# Side-chain changes in a minibinder designed against Psb28

The target was the photosystem II reaction center Psb28 protein from *Cyanidioschyzon merolae*.

Target sequence: MASIQFIQGVDEDIIPTVRLTRSRDGQTGTAVFRFVQPKLLQQQGEITGMYMIDEEGEIVTREVQAKFVNGQPQIIEALYVMKNAQAWERFMRFMNRYAEAKGLSFQRS

Starting binder sequence: MRRQKIKSAKVLAKVLERREVGGRTRYLFGFSIFMQLESDSPYEEYEWPFLNVLMSRELAERIRAEGPKRQAERVIEIHEQQ

Predicted structure:
Amino acid sequence: MASIQFIQGVDEDIIPTVRLTRSRDGQTGTAVFRFVQPKLLQQQGEITGMYMIDEEGEIVTREVQAKFVNGQPQIIEALYVMKNAQAWERFMRFMNRYAEAKGLSFQRS
Amino acid sequence: MRRQKIKSAKVLAKVLERREVGGRTRYLFGFSIFMQLESDSPYEEYEWPFLNVLMSRELAERIRAEGPKRQAERVIEIHEQQ
């Protein structure tokens, strides 16, 4: 199923807040992920990227920053830039799969 | 300052656990809320919160009966108060 990893093979269980922007012609976009107290803060490895993994493969960004409170990293932010409509559409397929893995349909019957 | 107004939304929910507190049944829901925000910028703006919210069965059923924009508004408001 769809997952997010900062360390290869290790699913991040903290669920992020995600903000998106998209140009009106649909040709560019950005996604900003914000994880509060993510699982990786309990590990000794360095963060080199964020991996968005689903059945189609991986989406990777290396624009990942830790934010510190009292000398301890408390928040991880990742920026993913989508340079064309195909990247946006691929990202949206990942996000929909990720959302399905984290929730059920809240449909009217 | 309050959040930007929601233009449209898609809401998914999952019951994560059932809790008995003081003789009352409460449900912990996990919500996925994909929403487009009203924006003055030249860009479309979206937010995709995933929220855990504790609520009664009765409240959850009322929210489920509303349209997705109203569902998102209600869930976010309740989450902020918890």

All structures and binding effects here are computed predictions, and experiments might show something different.

## Step 1: K14R/P42G/P49L/H79S

With K14R/P42G/P49L/H79S in the binder, the modelled complex seemed more tightly bound, and this became the working design. On strand 1, R14 kept lysine's packing against target G103 and L104 and added a hydrogen bond to the backbone of target A101, a natural partner for a guanidinium group. Loop residue G42 retained a backbone hydrogen bond to target R24, L49 grazed target T17, and S79 made no lasting contact. Binder E47 lost its salt bridge to target R19. Arginine may have helped, but its effect was not isolated.

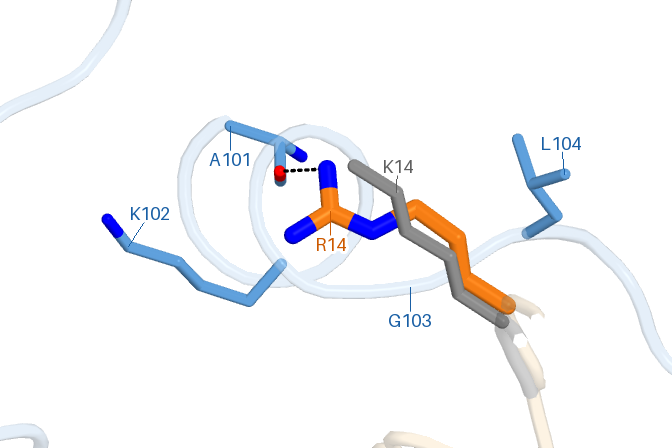
K14R beside target A101, G103 and L104, with the old side chain gray, the new one orange and target residues blue. Only one of the repeated predictions is pictured each time, with dashes for its possible hydrogen bonds; a bond that most other predictions lack is treated as absent in the text.

## Step 2: F50Q

For F50Q, the predicted verdict was a loss. On strand 3, F50 had nestled among target I15, M95, Y98, A99 and K102. Glutamine kept only the I15 contact, and the binder shifted. A polar amide was probably a poor substitute for a ring in this largely nonpolar patch.

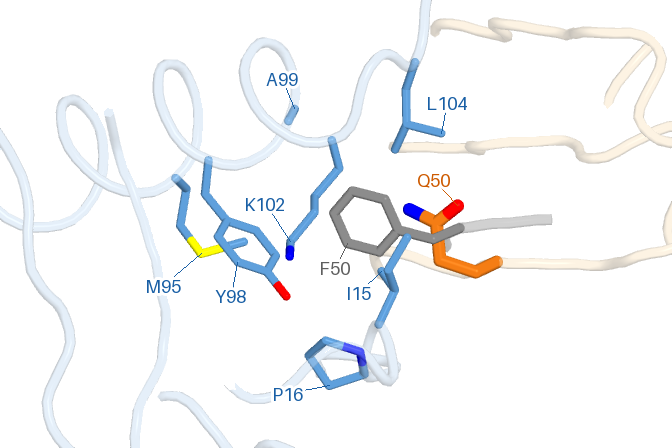
F50Q with target I15, M95, Y98, A99 and K102.

## Step 3: Y43S

The Y43S variant showed poorer predicted binding. The loop tyrosine had rested against target R22 and S23, whereas serine only brushed that stretch, apparently too small to supply the same packing surface.

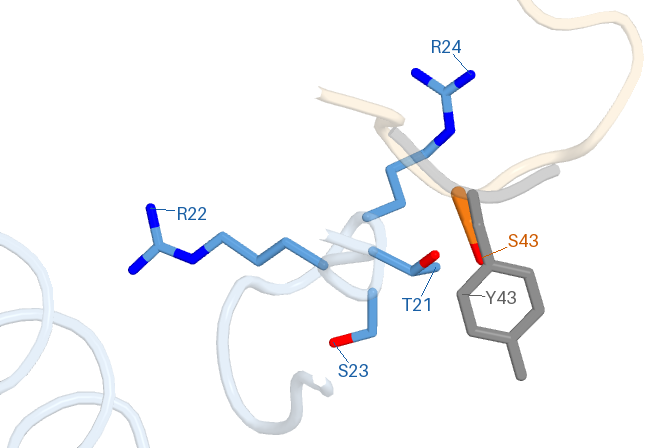
Y43S with target T21 through R24.

## Step 4: L37Q/Y46W/P68N

With L37Q/Y46W/P68N, the complex was predicted to be more loosely bound. On strand 3, W46 preserved the backbone hydrogen bond and packing with target L20 but lost tyrosine's contact with target W88. Q37, like leucine, hardly met target R19, and N68 gave up a faint touch on target Q107. The larger ring at 46 may have fitted less well, though the other changes could share the blame.

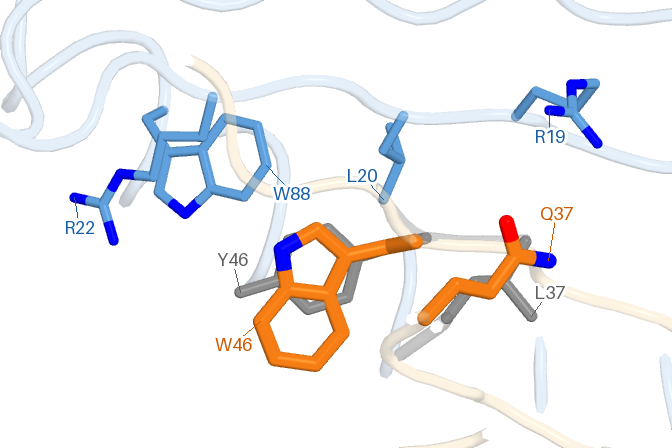
Y46W and L37Q with target R19, L20, R22 and W88.

## Step 5: G30L/E44D/E45Y/Y46Q

G30L/E44D/E45Y/Y46Q came out as a large computed loss. Binder E44 and Y46 had paired, backbone to backbone, with target R22 and L20. Now Q46 paired with R22, suggesting that strand 3 had slipped out of register. Neutral Y45 lay against target T21, giving up the salt bridge to target R19. New packing of L30 against target I15 and L104 evidently did not compensate.

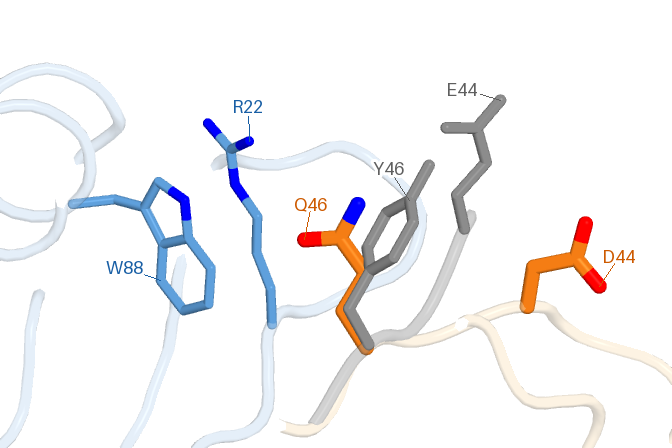
Y46Q and E44D with target R22 and W88, the old binder overlaid on the new pose.

## Step 6: A65R

The A65R variant showed far poorer predicted binding. Neither residue at this helix 1 position steadily touched the target, yet the binder moved, and its F34 left target L20 and M92. The local contacts did not explain why.

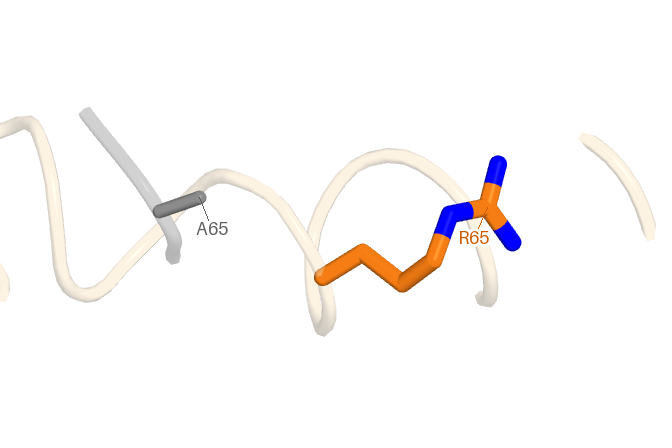
A65R, with the old binder overlaid on the new pose and no target residue nearby.

## Step 7: K10E/L12K/F31M/Y46V

With K10E/L12K/F31M/Y46V, the modelled complex seemed much looser. On strand 1, L12 had covered target E100 and G103 through S105. In the shifted pose, K12 lay against target F106, which E10 skimmed and M31 no longer reached. V46 held target L20 but missed W88. Removing hydrophobic surface in several places at once probably contributed.

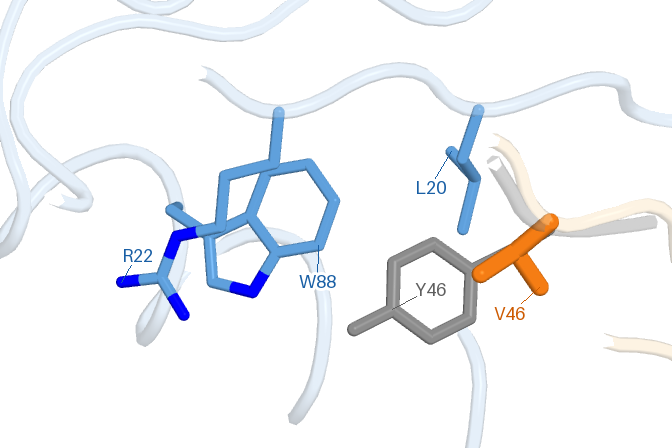
Y46V with target L20, R22 and W88.

## Step 8: R14K/R24E/G42P/Q71E

The prediction for R14K/R24E/G42P/Q71E was a large loss. K14 bonded to the backbone of target E100 instead of A101, and P42 lost the hydrogen bond to target R24. Binder E24 had no steady contact, while E71 gained a bond to the backbone of target Q107. Binder R3 also approached target R19, a potentially repulsive pairing. No single contact clearly explained so large a drop.

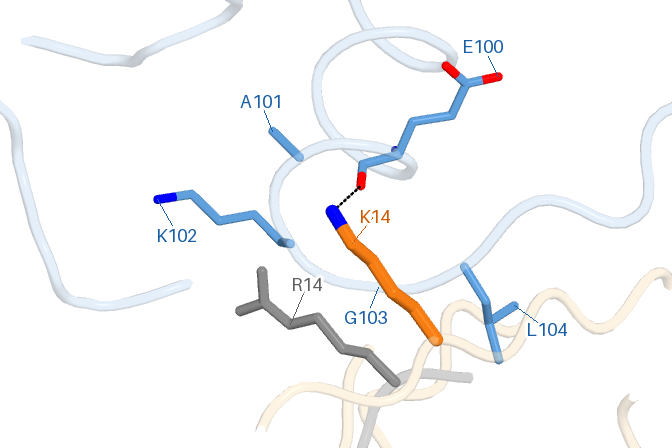
R14K with target E100 through L104.

## Step 9: Q4F/E47W/W48F

The Q4F/E47W/W48F variant showed essentially unchanged predicted binding and was not kept. On strand 3, W48 had lain against target M92, M95, N96 and A99. In a shifted pose, F48 kept both methionines and the backbone bond to target V18, and also packed against target V18, L20 and F106. F4 lost a hydrogen bond to target R19, which W47 still leaned on. A smaller aromatic at 48 seemed tolerable in this combination.

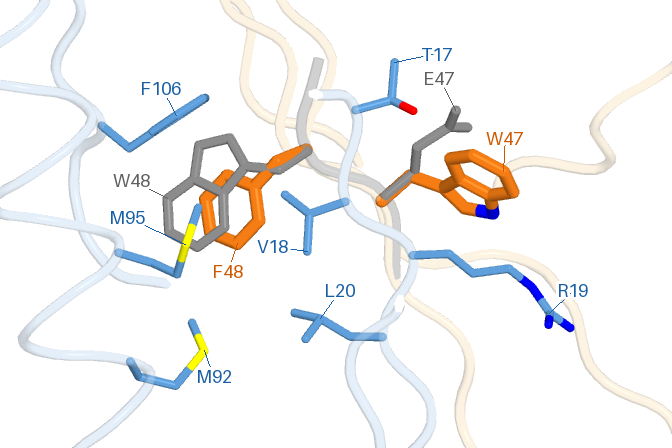
W48F and E47W with target V18, R19, L20, M92, M95 and F106.

## Step 10: S79H

With S79H, the complex was predicted to be slightly tighter, so the original histidine returned to the working design. This helix 2 position made no lasting target contact either way, leaving the small gain unexplained.

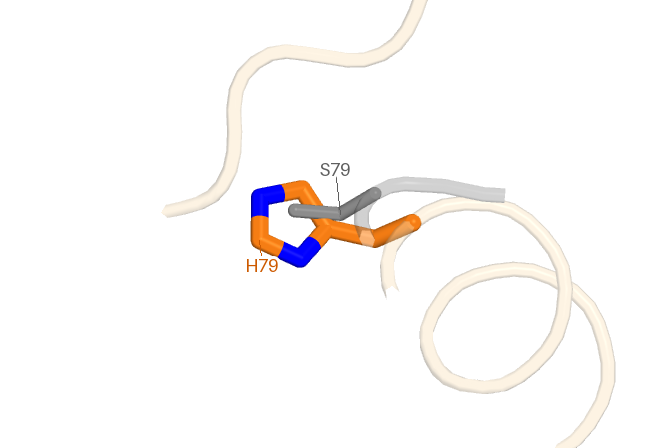
S79H, with no target residue close enough to draw.

## Step 11: L37F/G42D/E77R

For L37F/G42D/E77R, the computed verdict was neutral, and the working design stayed. F37 lost a marginal contact with target R19, D42 grazed target S23 and R24, and position 77 remained out of contact. These peripheral side chains apparently contributed little.

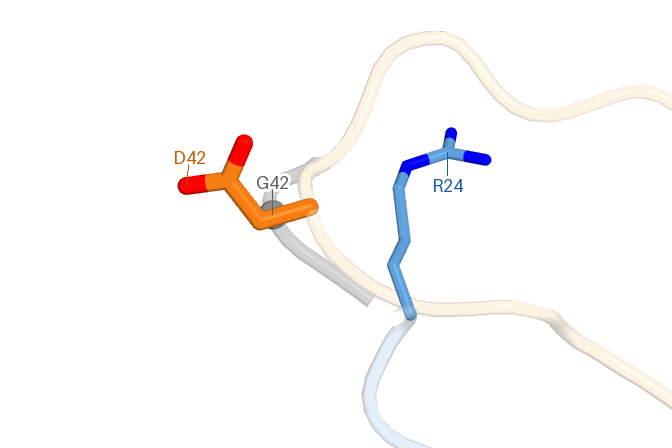
G42D with target R24.

## Step 12: L37E/G42D/W48N

The L37E/G42D/W48N variant showed much poorer predicted binding. N48 kept the backbone bond to target V18, but of tryptophan's packing partners only target M95 remained. Binder F50 also lost target Y98 and A99. Although E37 formed a salt bridge with target R19 and D42 a backbone bond with target R24, these polar links probably could not replace a broad aromatic surface.

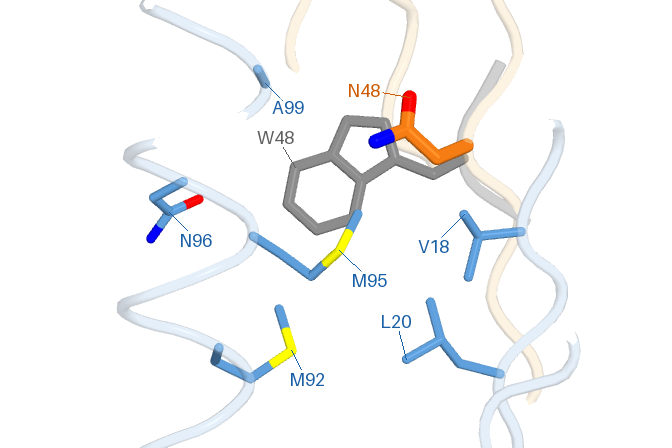
W48N with target V18, M92, M95, N96 and A99.

## Step 13: V15A/F34L/Q71M

With V15A/F34L/Q71M, the modelled complex seemed more tightly bound, and all three changes entered the working design. On strand 2, L34 only brushed target L20 and M92, where phenylalanine had packed, and neither A15 nor M71 made steady contact. Elsewhere, binder R14 bonded to the backbone of target E100, L16 met target S105, and L28 met target F106. The benefit may have been indirect, and could not be assigned to one change.

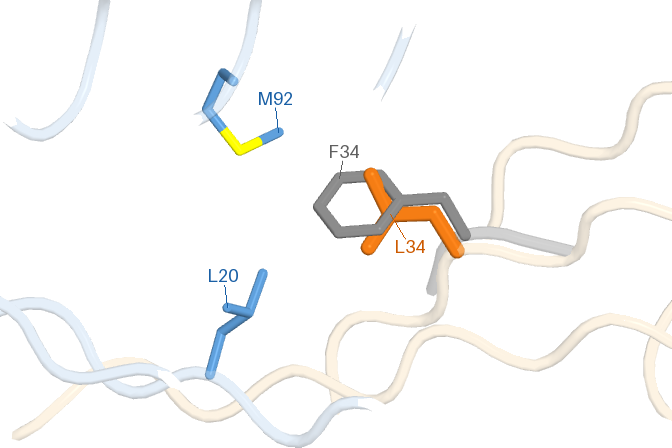
F34L with target L20 and M92.

## Step 14: L12V/R14Y/Y46F

L12V/R14Y/Y46F gave a large predicted loss. Y14 forfeited arginine's salt bridge and hydrogen bond with target E100, and both it and the shorter V12 lost target L104. F46 kept target L20 but not W88. Both the positive charge at 14 and the hydroxyl at 46 may have mattered.

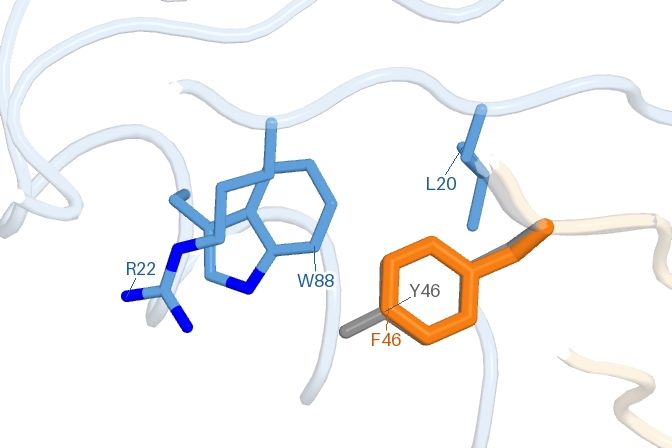
Y46F with target L20, R22 and W88.

## Step 15: G42P/E45Q/F50T/N52Y

The G42P/E45Q/F50T/N52Y variant showed far weaker computed binding. The binder shifted, and the small T50 reached only target I15, as glutamine had. Y52 kept target F106 but lost asparagine's hydrogen bonds to the target backbone at S105 and Q107. Uncharged Q45 lost the salt bridge to target R19, and P42 the bond to target R24. The damage was probably spread along strand 3 and its loop.

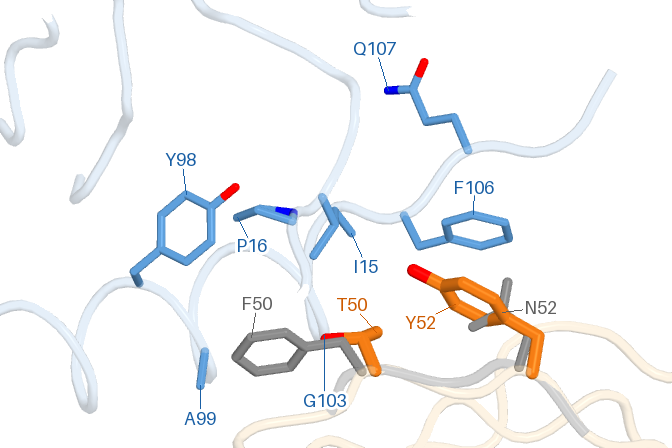
F50T and N52Y with target I15, Y98, A99, F106 and Q107.

## Step 16: E47L

With E47L, the modelled complex seemed about as tightly bound, and the change was not kept. Leucine traded a salt bridge with target R19 for packing against it. Arginine offers a hydrocarbon stem as well as a charged tip, which may explain why either served.

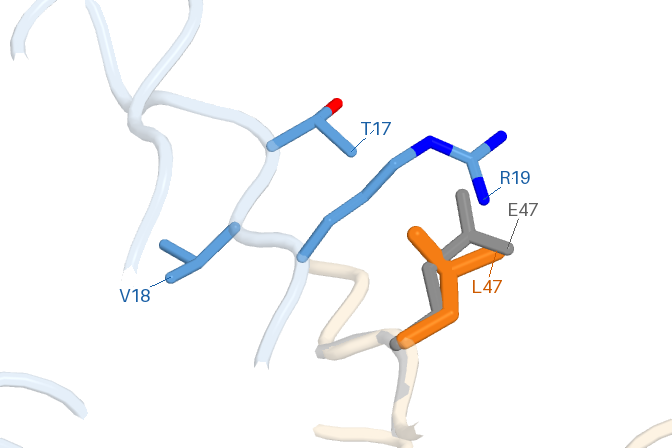
E47L with target T17, V18 and R19.

## Step 17: S39W/Y46M/F50T/N52G

For S39W/Y46M/F50T/N52G, the predicted verdict was a large loss. The binder could not be placed reliably, so its new contacts were unknown. Loop residue S39 had made no steady contact, making the removal of the rings at 46 and 50 and the amide at 52 the likelier cause.

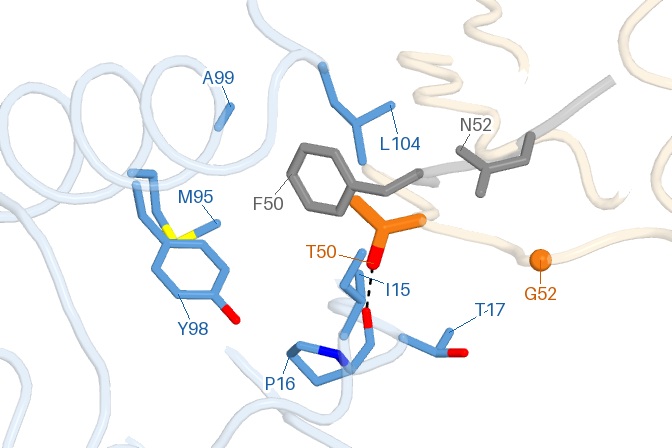
F50T and N52G with target I15, M95, Y98, A99 and L104.

## Step 18: L37D

The L37D variant showed poorer predicted binding. On strand 2, aspartate formed a salt bridge with target R19, which leucine had scarcely reached. However, binder Q4 lost its hydrogen bond to that arginine, L12 left target L104, and R14 lost its bond to the backbone of target E100. The new charge pair apparently cost more than it supplied.

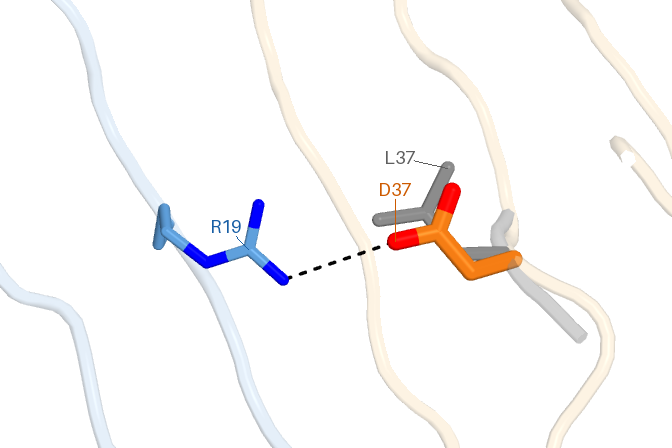
L37D with target R19.

## The resulting design

The best design came from step 13 and carried K14R/V15A/F34L/P42G/P49L/Q71M. Its predicted binding was far better than that of the starting binder.

Final binder sequence: MRRQKIKSAKVLARALERREVGGRTRYLFGFSILMQLESDSGYEEYEWLFLNVLMSRELAERIRAEGPKRMAERVIEIHEQQ

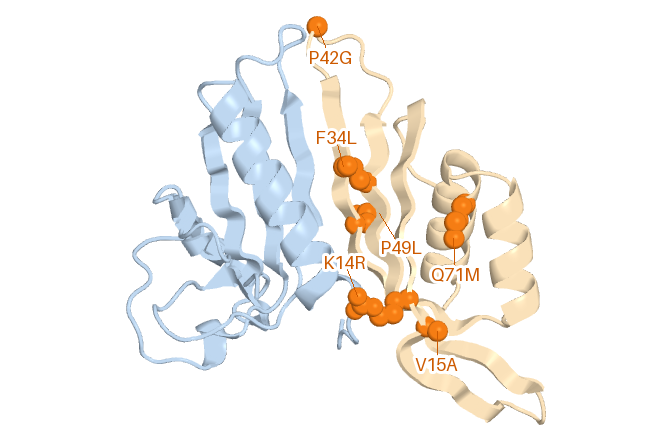
The whole final complex, with the target pale blue, the binder pale orange and side chains that differ from the start as orange spheres.

## What this target wants from a binder

The predictions favored a strand whose positions 44, 46 and 48 paired with the backbone of target R22, L20 and V18 while presenting aromatic rings to the target's helical surface. The clearest case was binder F50, against target I15, M95, Y98 and A99. Combined changes also pointed to tyrosine at 46, reaching target W88, and tryptophan or perhaps phenylalanine at 48, covering target M92 and M95.

Around that core, the predictions preferred tyrosine to serine at binder position 43. The best model also used R14 against target E100, E45 against target R19, and L12, L16, L28 and N52 along target L104 through Q107, though none was tested alone. Binder position 47 accepted glutamate or leucine.

The predictions argued against small or polar replacements for the binder's aromatics at 43, 46, 48 and 50, against arginine at 65 despite its lack of target contact, and against aspartate at 37 despite its new salt bridge.